How can a small protein hold on to a surface that mixes exposed backbone, greasy side chains and scattered charges? This site on a bacterial cysteine dioxygenase poses that problem, with strands that offer hydrogen bonds lying beside charged helical residues. Burying a polar group there costs energy unless it finds a partner.

Target sequence: MDIADSSTSFILALDSAVEAGDEASCCSGVKDVLCNAIERDPGFLPEALLLPSKEGYARHLLHRDPKGRYSVVIMVWDQGQGTPLHDHSGMWCVEAVYRGRIQVISYTNESEPQADTEVFRFRETANIFSGVGEAGALIPPFDYHTISNPDADLAVTIHVYGGEMDRCNTFLPEGEGYFRRQEQSLAYTP

Starting binder, a 65-residue minibinder: MVEVFEQGGKKHWRLNGLIVRMNDPVVDVRRESDDVIIVETEKRIYTLEYDDRGVVTVRSRKKER

Modelled complex:
Amino acid sequence: MDIADSSTSFILALDSAVEAGDEASCCSGVKDVLCNAIERDPGFLPEALLLPSKEGYARHLLHRDPKGRYSVVIMVWDQGQGTPLHDHSGMWCVEAVYRGRIQVISYTNESEPQADTEVFRFRETANIFSGVGEAGALIPPFDYHTISNPDADLAVTIHVYGGEMDRCNTFLPEGEGYFRRQEQSLAYTP
Amino acid sequence: MVEVFEQGGKKHWRLNGLIVRMNDPVVDVRRESDDVIIVETEKRIYTLEYDDRGVVTVRSRKKER
């Protein structure tokens, strides 16, 4: 199997999709690229990028655009692994399920415009179970969510970000819809 | 909120700004009860179930052949 050829075609399609004139069109095109790639070849990702971590969910870098327009990260969710509530540093993000199933809980930010507070108010709005070949776009300010693996088997997702995703805010619950903000550095799994 | 929109001559759906799936056009959207909306696409049936706070749970299954 020539994995390099499949990855090259996938990256070329992403290069084209990210040249759309606005974020909504860009995310729609990226979503199509992801869903088509998964449908045409369910095994196109290298096996090395599908390895879980015992330290929490794994983040494996597949591609960093040399022009800095986007990056592609593979995340692997073993049983019981997930994220806290988080944002995406102001970047658009497209996420697709490559293997297994994920649970996504979406939130609306109901905090007052005084952005300097350490405490935020969020309201849960949706609880979405997504399986192989399903994808979603996350465009600020509608990008607050958690991701977790609701099943015993591994789940694998493909994430395309409109830049390098090396940090985000996480929000830890303090009760009654209040959350404390923390800055989180994001590293790739070795 | 469930939205139906057209792109490429086909109907698609999204929830709260999130696009759930692009390569599976909408066939029908129907209210099954006060708290349940069904979105049927060519390949899948999505069940949107609202609780008393208005939180929607979305599950899906492949259609039978």

All structures here are computed, and each change in binding is a model's prediction about the interface, not a measurement. Each candidate is made from and compared with the template, the best design so far. Mutations always refer to the binder.

## Candidate 1

Q: Binder loop residue N23 hydrogen-bonds to target N36. What does N23F do?

A: It is predicted to impair binding severely, and the starting design remains the template. The model finds no reliable docking arrangement. Phenylalanine cannot make the side-chain hydrogen bond, and its ring may be too bulky here.

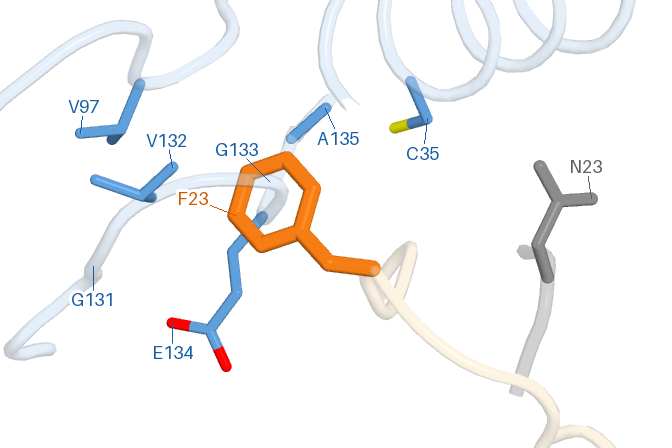
N23F overlaid on the earlier pose near target C35, V132 and E134, with the old side chain gray, the new one orange and target residues blue. Each close-up shows one of several predicted models, with close polar atoms joined by dashes; the discussion ignores those that don't recur across predictions.

## Candidate 2

Q: In the binder, L18 grazes target L138 and F142, I19 contacts target K31, and V56 pairs its backbone with target T125 and N127. How does L18F/I19R/V56P fare?

A: Computed binding goes up, and this becomes the template. R19 rests on target A137, while F18 has no consistent contact yet. P56 keeps the bond to target N127 but, lacking an amide hydrogen, gives up T125, which binder N16 now engages. Binder R53 gains a salt bridge to target E124. No single mutation can claim the credit.

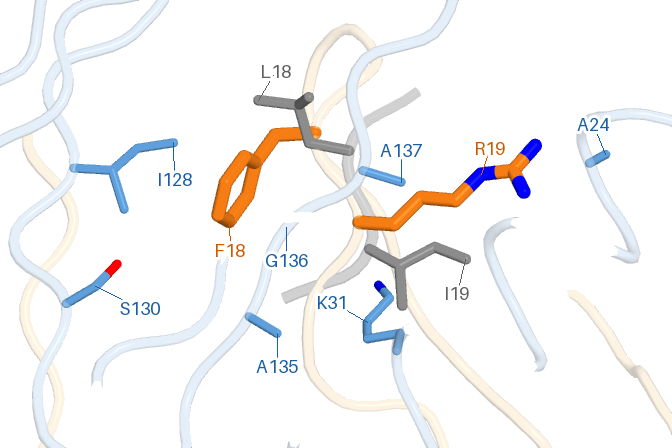
L18F and I19R near target K31, I128 and A137.

## Candidate 3

Q: Binder G8 sits in a loop with no lasting target contact. What follows from G8D?

A: Predicted binding is essentially unchanged, so the template stays. The aspartate makes no lasting contact either, and probably just faces water.

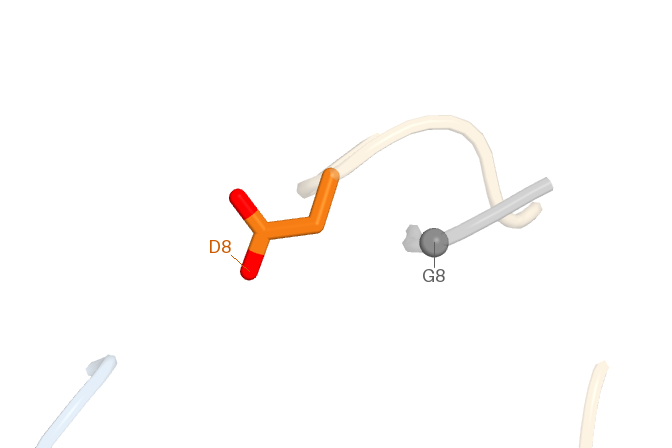
G8D, with no target residue close enough to be drawn.

## Candidate 4

Q: Binder N23 now lies against target D32. What is the effect of N23S?

A: The calculation favors it, and serine is carried forward. S23 only brushes target K31 and C35, but binder M22 gains a backbone hydrogen bond with target A135, and binder R21 packs against target E134. A smaller side chain may let the loop settle closer, consistent with the earlier result for phenylalanine.

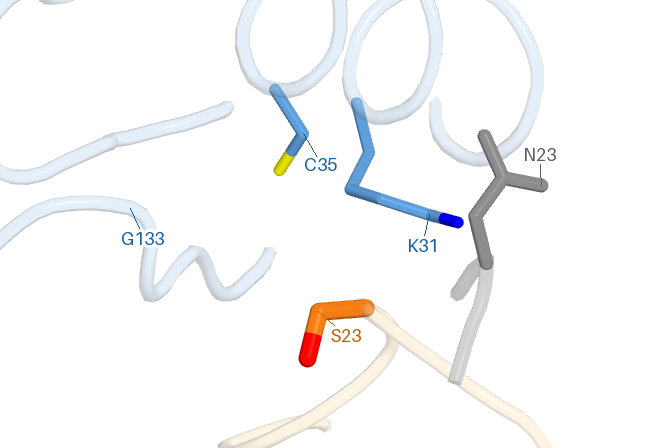
N23S near target K31, C35 and G133, with the old binder overlaid on the new pose.

## Candidate 5

Q: Binder L15 touches target A126, R19 lies along target A137 and I139, and R21 forms a salt bridge with target E134. What happens with L15R/R19F/R21Q?

A: This is expected to be a much weaker binder and is dropped. No dependable complex emerges. Putting charge at a hydrophobic contact and removing a salt bridge could both hurt, but the three effects cannot be separated.

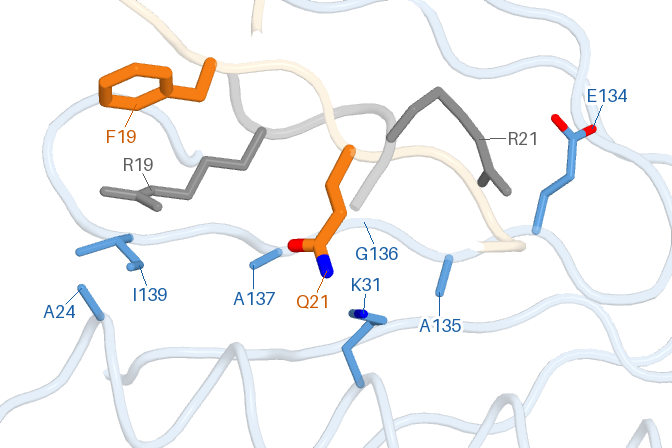
R21Q and R19F overlaid on the earlier pose near target E134, A137 and I139.

## Candidate 6

Q: Binder V20 packs against target I128, R21 pairs with target E134, and M22 contacts target S28, K31 and A135. How does V20G/R21T/M22G compare?

A: It is predicted to improve binding and becomes the template. Both glycine backbones hydrogen-bond to target K31, G22 keeps the backbone bond with target A135, and T21 hydrogen-bonds to target E134. Binder K10 gains a salt bridge to target D32, and binder S23 settles against target K31 and D32. Together, the smaller residues may let the backbone fit more snugly.

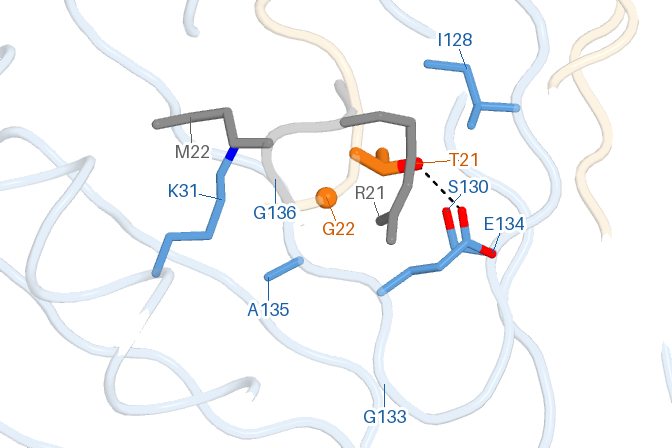
R21T and M22G near target K31, E134 and A135.

## Candidate 7

Q: Binder N16 hydrogen-bonds to the backbone of target T125, F18 now nestles among target S106, Y107, L138 and F142, and R19 touches target I139. What does N16Q/F18Q/R19H do?

A: Computed binding goes down, and the template is kept. Q16 loses its hold, H19 merely skims target A137, and Q18 trades aromatic packing for a hydrogen bond to target S106. That bond probably cannot repay the lost packing.

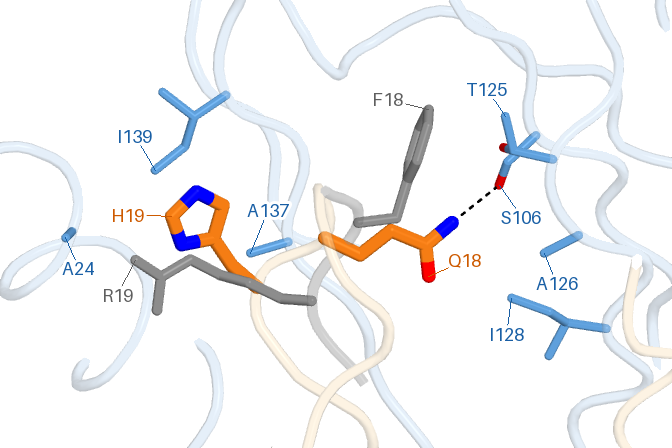
F18Q and R19H near target S106, I128, A137 and I139.

## Candidate 8

Q: Binder Q7 hydrogen-bonds to the backbone of target A24, F18 occupies the patch by target L138, and P56 rests on target A126. What is the result of Q7I/F18L/P56V?

A: The calculation disfavors it, so it is set aside. I7 packs against target A24, S25 and S28, but L18 only grazes target A137 and F142. V56 regains the backbone bond with target T125, while binder N16 loses its own. Leucine may underfill the patch, though the other mutations could contribute.

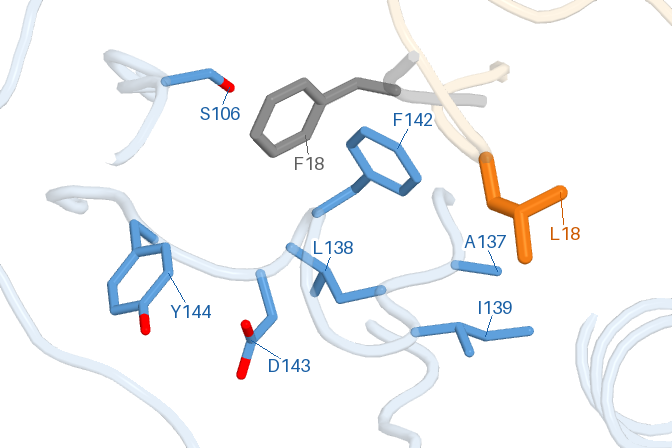
F18L near target S106, L138 and F142.

## Candidate 9

Q: Binder T21 hydrogen-bonds to target E134 and packs against target A135. How does T21W fare?

A: Computed binding holds about level, and threonine stays. W21 gives up target E134 but lies against I128 and makes a backbone bond with A135. The new contacts seem to offset those lost, so this loop position has room for bulk.

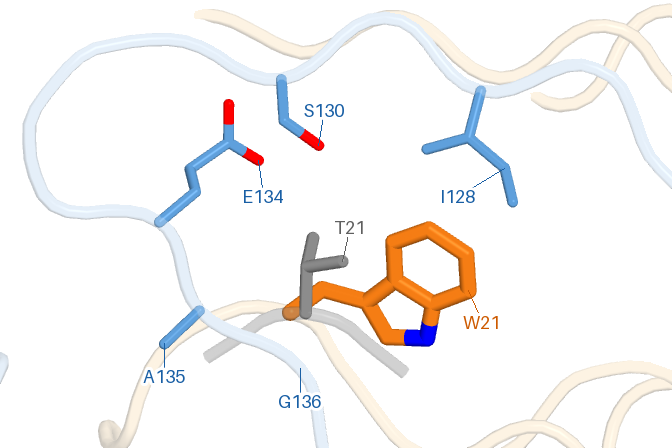
T21W near target I128, E134 and A135.

## Candidate 10

Q: S60, on the binder's pairing strand, hydrogen-bonds to target E134. What does S60E do?

A: A weaker binder is expected, and the mutation is not kept. E60 presses a negative charge against target E134. Repulsion in place of a hydrogen bond is the likely cause, and a new bond from binder Y46 to that glutamate evidently does not compensate.

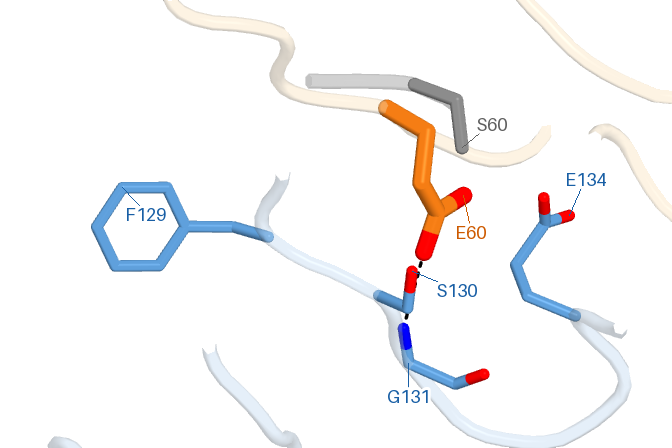
S60E near target F129, S130 and E134.

## Candidate 11

Q: Binder Y46 just reaches target E134, V55 packs against target E124 and A126, and V58 against target I128. What happens with Y46F/V55M/V58A?

A: Computed binding falls sharply, leaving the template in place. F46 remains marginal, M55 also reaches target N127, and A58 keeps its backbone bonds and its contact with target I128. Binder R53 loses its salt bridge to target E124, and binder T21 its bond to target E134. These contacts do not fully explain so large a drop; alanine's poor strand propensity might contribute.

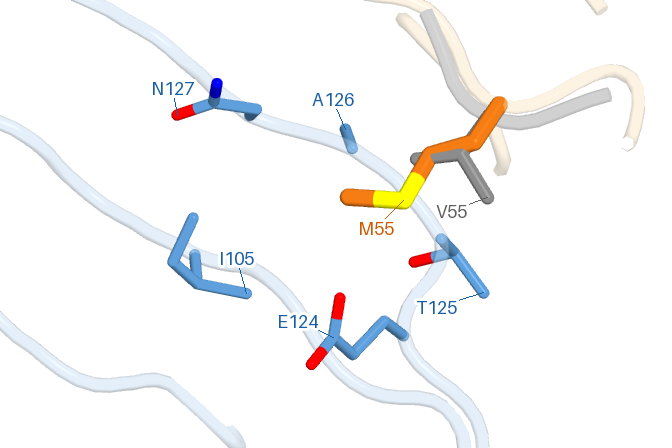
V55M near target E124, A126 and N127.

## Candidate 12

Q: Binder Y46 makes only glancing contact with target E134. What is the effect of Y46H?

A: The calculation shows no real preference, and tyrosine is retained. Histidine touches target E134 just as lightly, suggesting that this position contributes little directly.

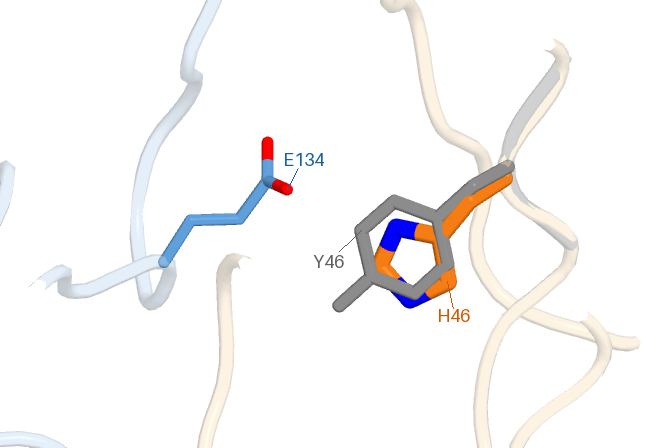
Y46H beside target E134.

## Candidate 13

Q: Binder G17 skims target F142, the G20 backbone bonds to target K31, and T57 contacts target N127 and F129. How does G17L/G20W/T57Q compare?

A: It is strongly disfavored by the calculation and discarded. L17 gains nothing, W20 packs against target I128 but loses the K31 bond, and Q57 keeps target N127 but leaves F129. Replacing two glycines may distort the loop, although T57Q could share the blame.

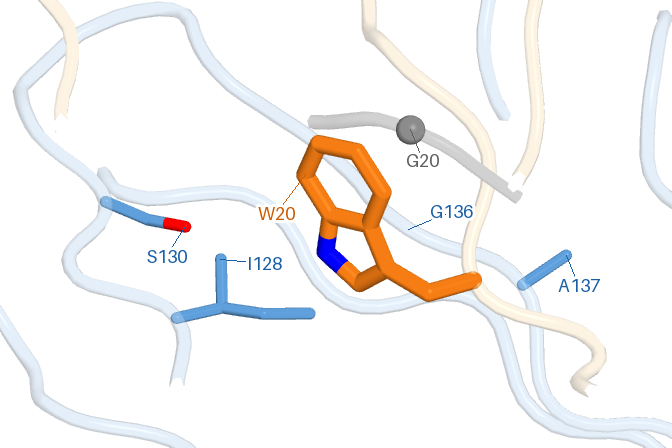
G20W near target I128, G136 and A137, with the old binder overlaid on the new pose.

## Candidate 14

Q: Binder F18 sits by target L138 and F142, R44 forms a salt bridge with target E134, and R59 lies on target F129, near the like charge of target R101. What does F18W/R44D/R59L do?

A: It is predicted to impair binding, so the template stands. W18 shifts to target I128, G136 and L138, and L59 keeps target F129 without the charge conflict. D44, however, turns attraction to target E134 into repulsion, a plausible cost given the result for S60E.

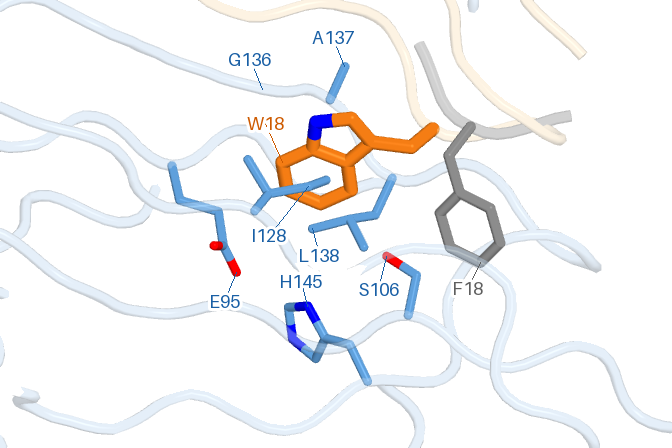
F18W near target I128, G136 and L138.

## Candidate 15

Q: Binder Q7 packs against target A24 and bonds to its backbone. What does Q7I do alone?

A: Predicted binding hardly moves, and glutamine stays. I7 lies against target A24, S25 and S28, apparently a fair exchange for the hydrogen bond. This points to F18L, P56V or both as the trouble in candidate 8.

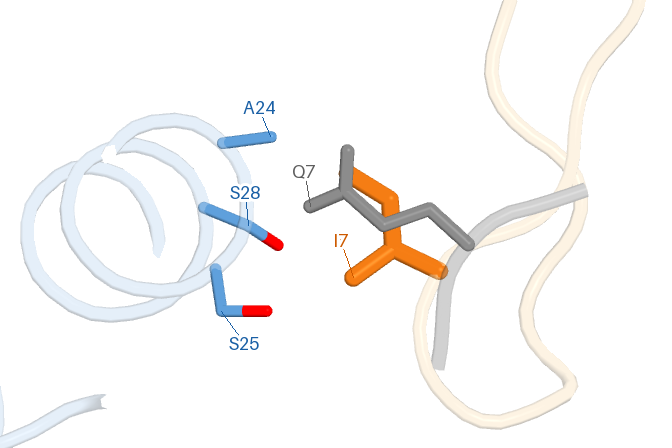
Q7I near target A24, S25 and S28.

## Candidate 16

Q: Binder F18 packs into the patch around target L138, while T21 and S60 both hydrogen-bond to target E134. How does F18Y/T21E/S60K fare?

A: Computed binding drops steeply, and none of these is kept. K60 forms a salt bridge with target E134 and a hydrogen bond to target S130, but Y18 and E21 make only faint contacts, and binder K10 and S23 lose target D32. The tyrosine hydroxyl may suit the patch poorly, and target E134 may repel the new glutamate.

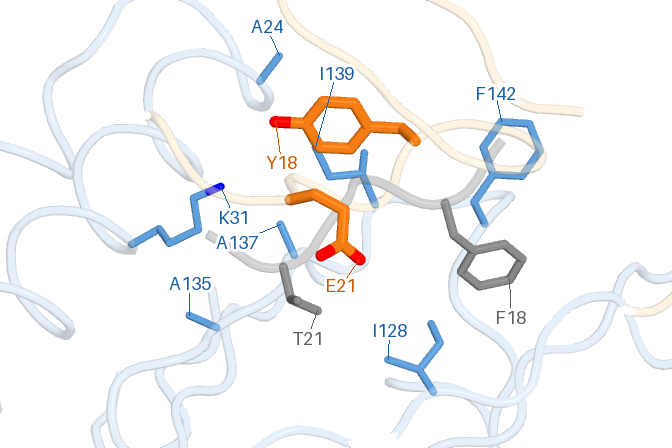
F18Y and T21E near target K31, I128, A137 and F142.

## Candidate 17

Q: Binder G17 lightly touches target F142, S23 hydrogen-bonds to target D32, and P56 rests on target A126. What follows from G17L/S23A/P56I?

A: A far weaker binder is expected, and the template is unchanged. The binder shifts position: L17 and A23 only graze the target, and I56 bonds to the backbone of target T125 and N127 but leaves A126. Binder Q7 and K10 lose their helix contacts. Removing the serine hydroxyl may loosen that side, though no mutation is isolated.

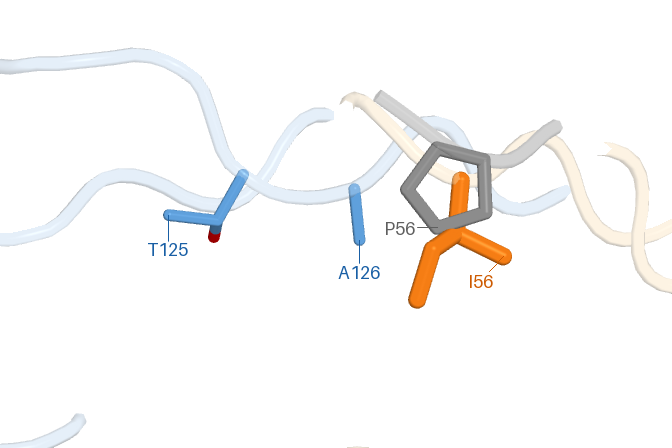
P56I near target T125 and A126.

## What the target wants

The best design is candidate 6, which carries L18F/I19R/V20G/R21T/M22G/N23S/V56P. It is predicted to bind far better than the start, with a confidently modelled interface.

Final sequence: MVEVFEQGGKKHWRLNGFRGTGSDPVVDVRRESDDVIIVETEKRIYTLEYDDRGVPTVRSRKKER

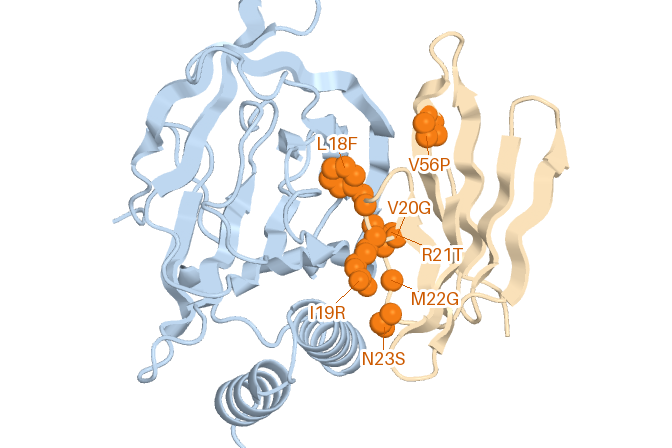
The final complex, with the target pale blue, the binder pale orange and side chains that differ from the start as orange spheres.

The predictions favor a binder strand, residues 55 to 60, that pairs with the backbone of target N127 and F129, with V55, P56 and V58 covering target A126 and I128. Binder N16 supplies the hydrogen bond to target T125.

They also favor a compact binder loop: glycines at 20 and 22 offering backbone to target K31, and a small polar serine at 23 beside target D32. Phenylalanine appears to suit binder position 18, against target Y107, L138 and F142, although every replacement comes with other mutations.

The target's acids are best met with hydrogen-bond donors or positive charges: binder T21, R44 and S60 at E134, K10 at D32, and R53 at E124. Binder positions 7, 8, 21 and 46 tolerate the single substitutions tried. The calculations argue against negative charge beside target E134, against bulk at binder position 23 and, less certainly, against large side chains in place of binder G17 and G20.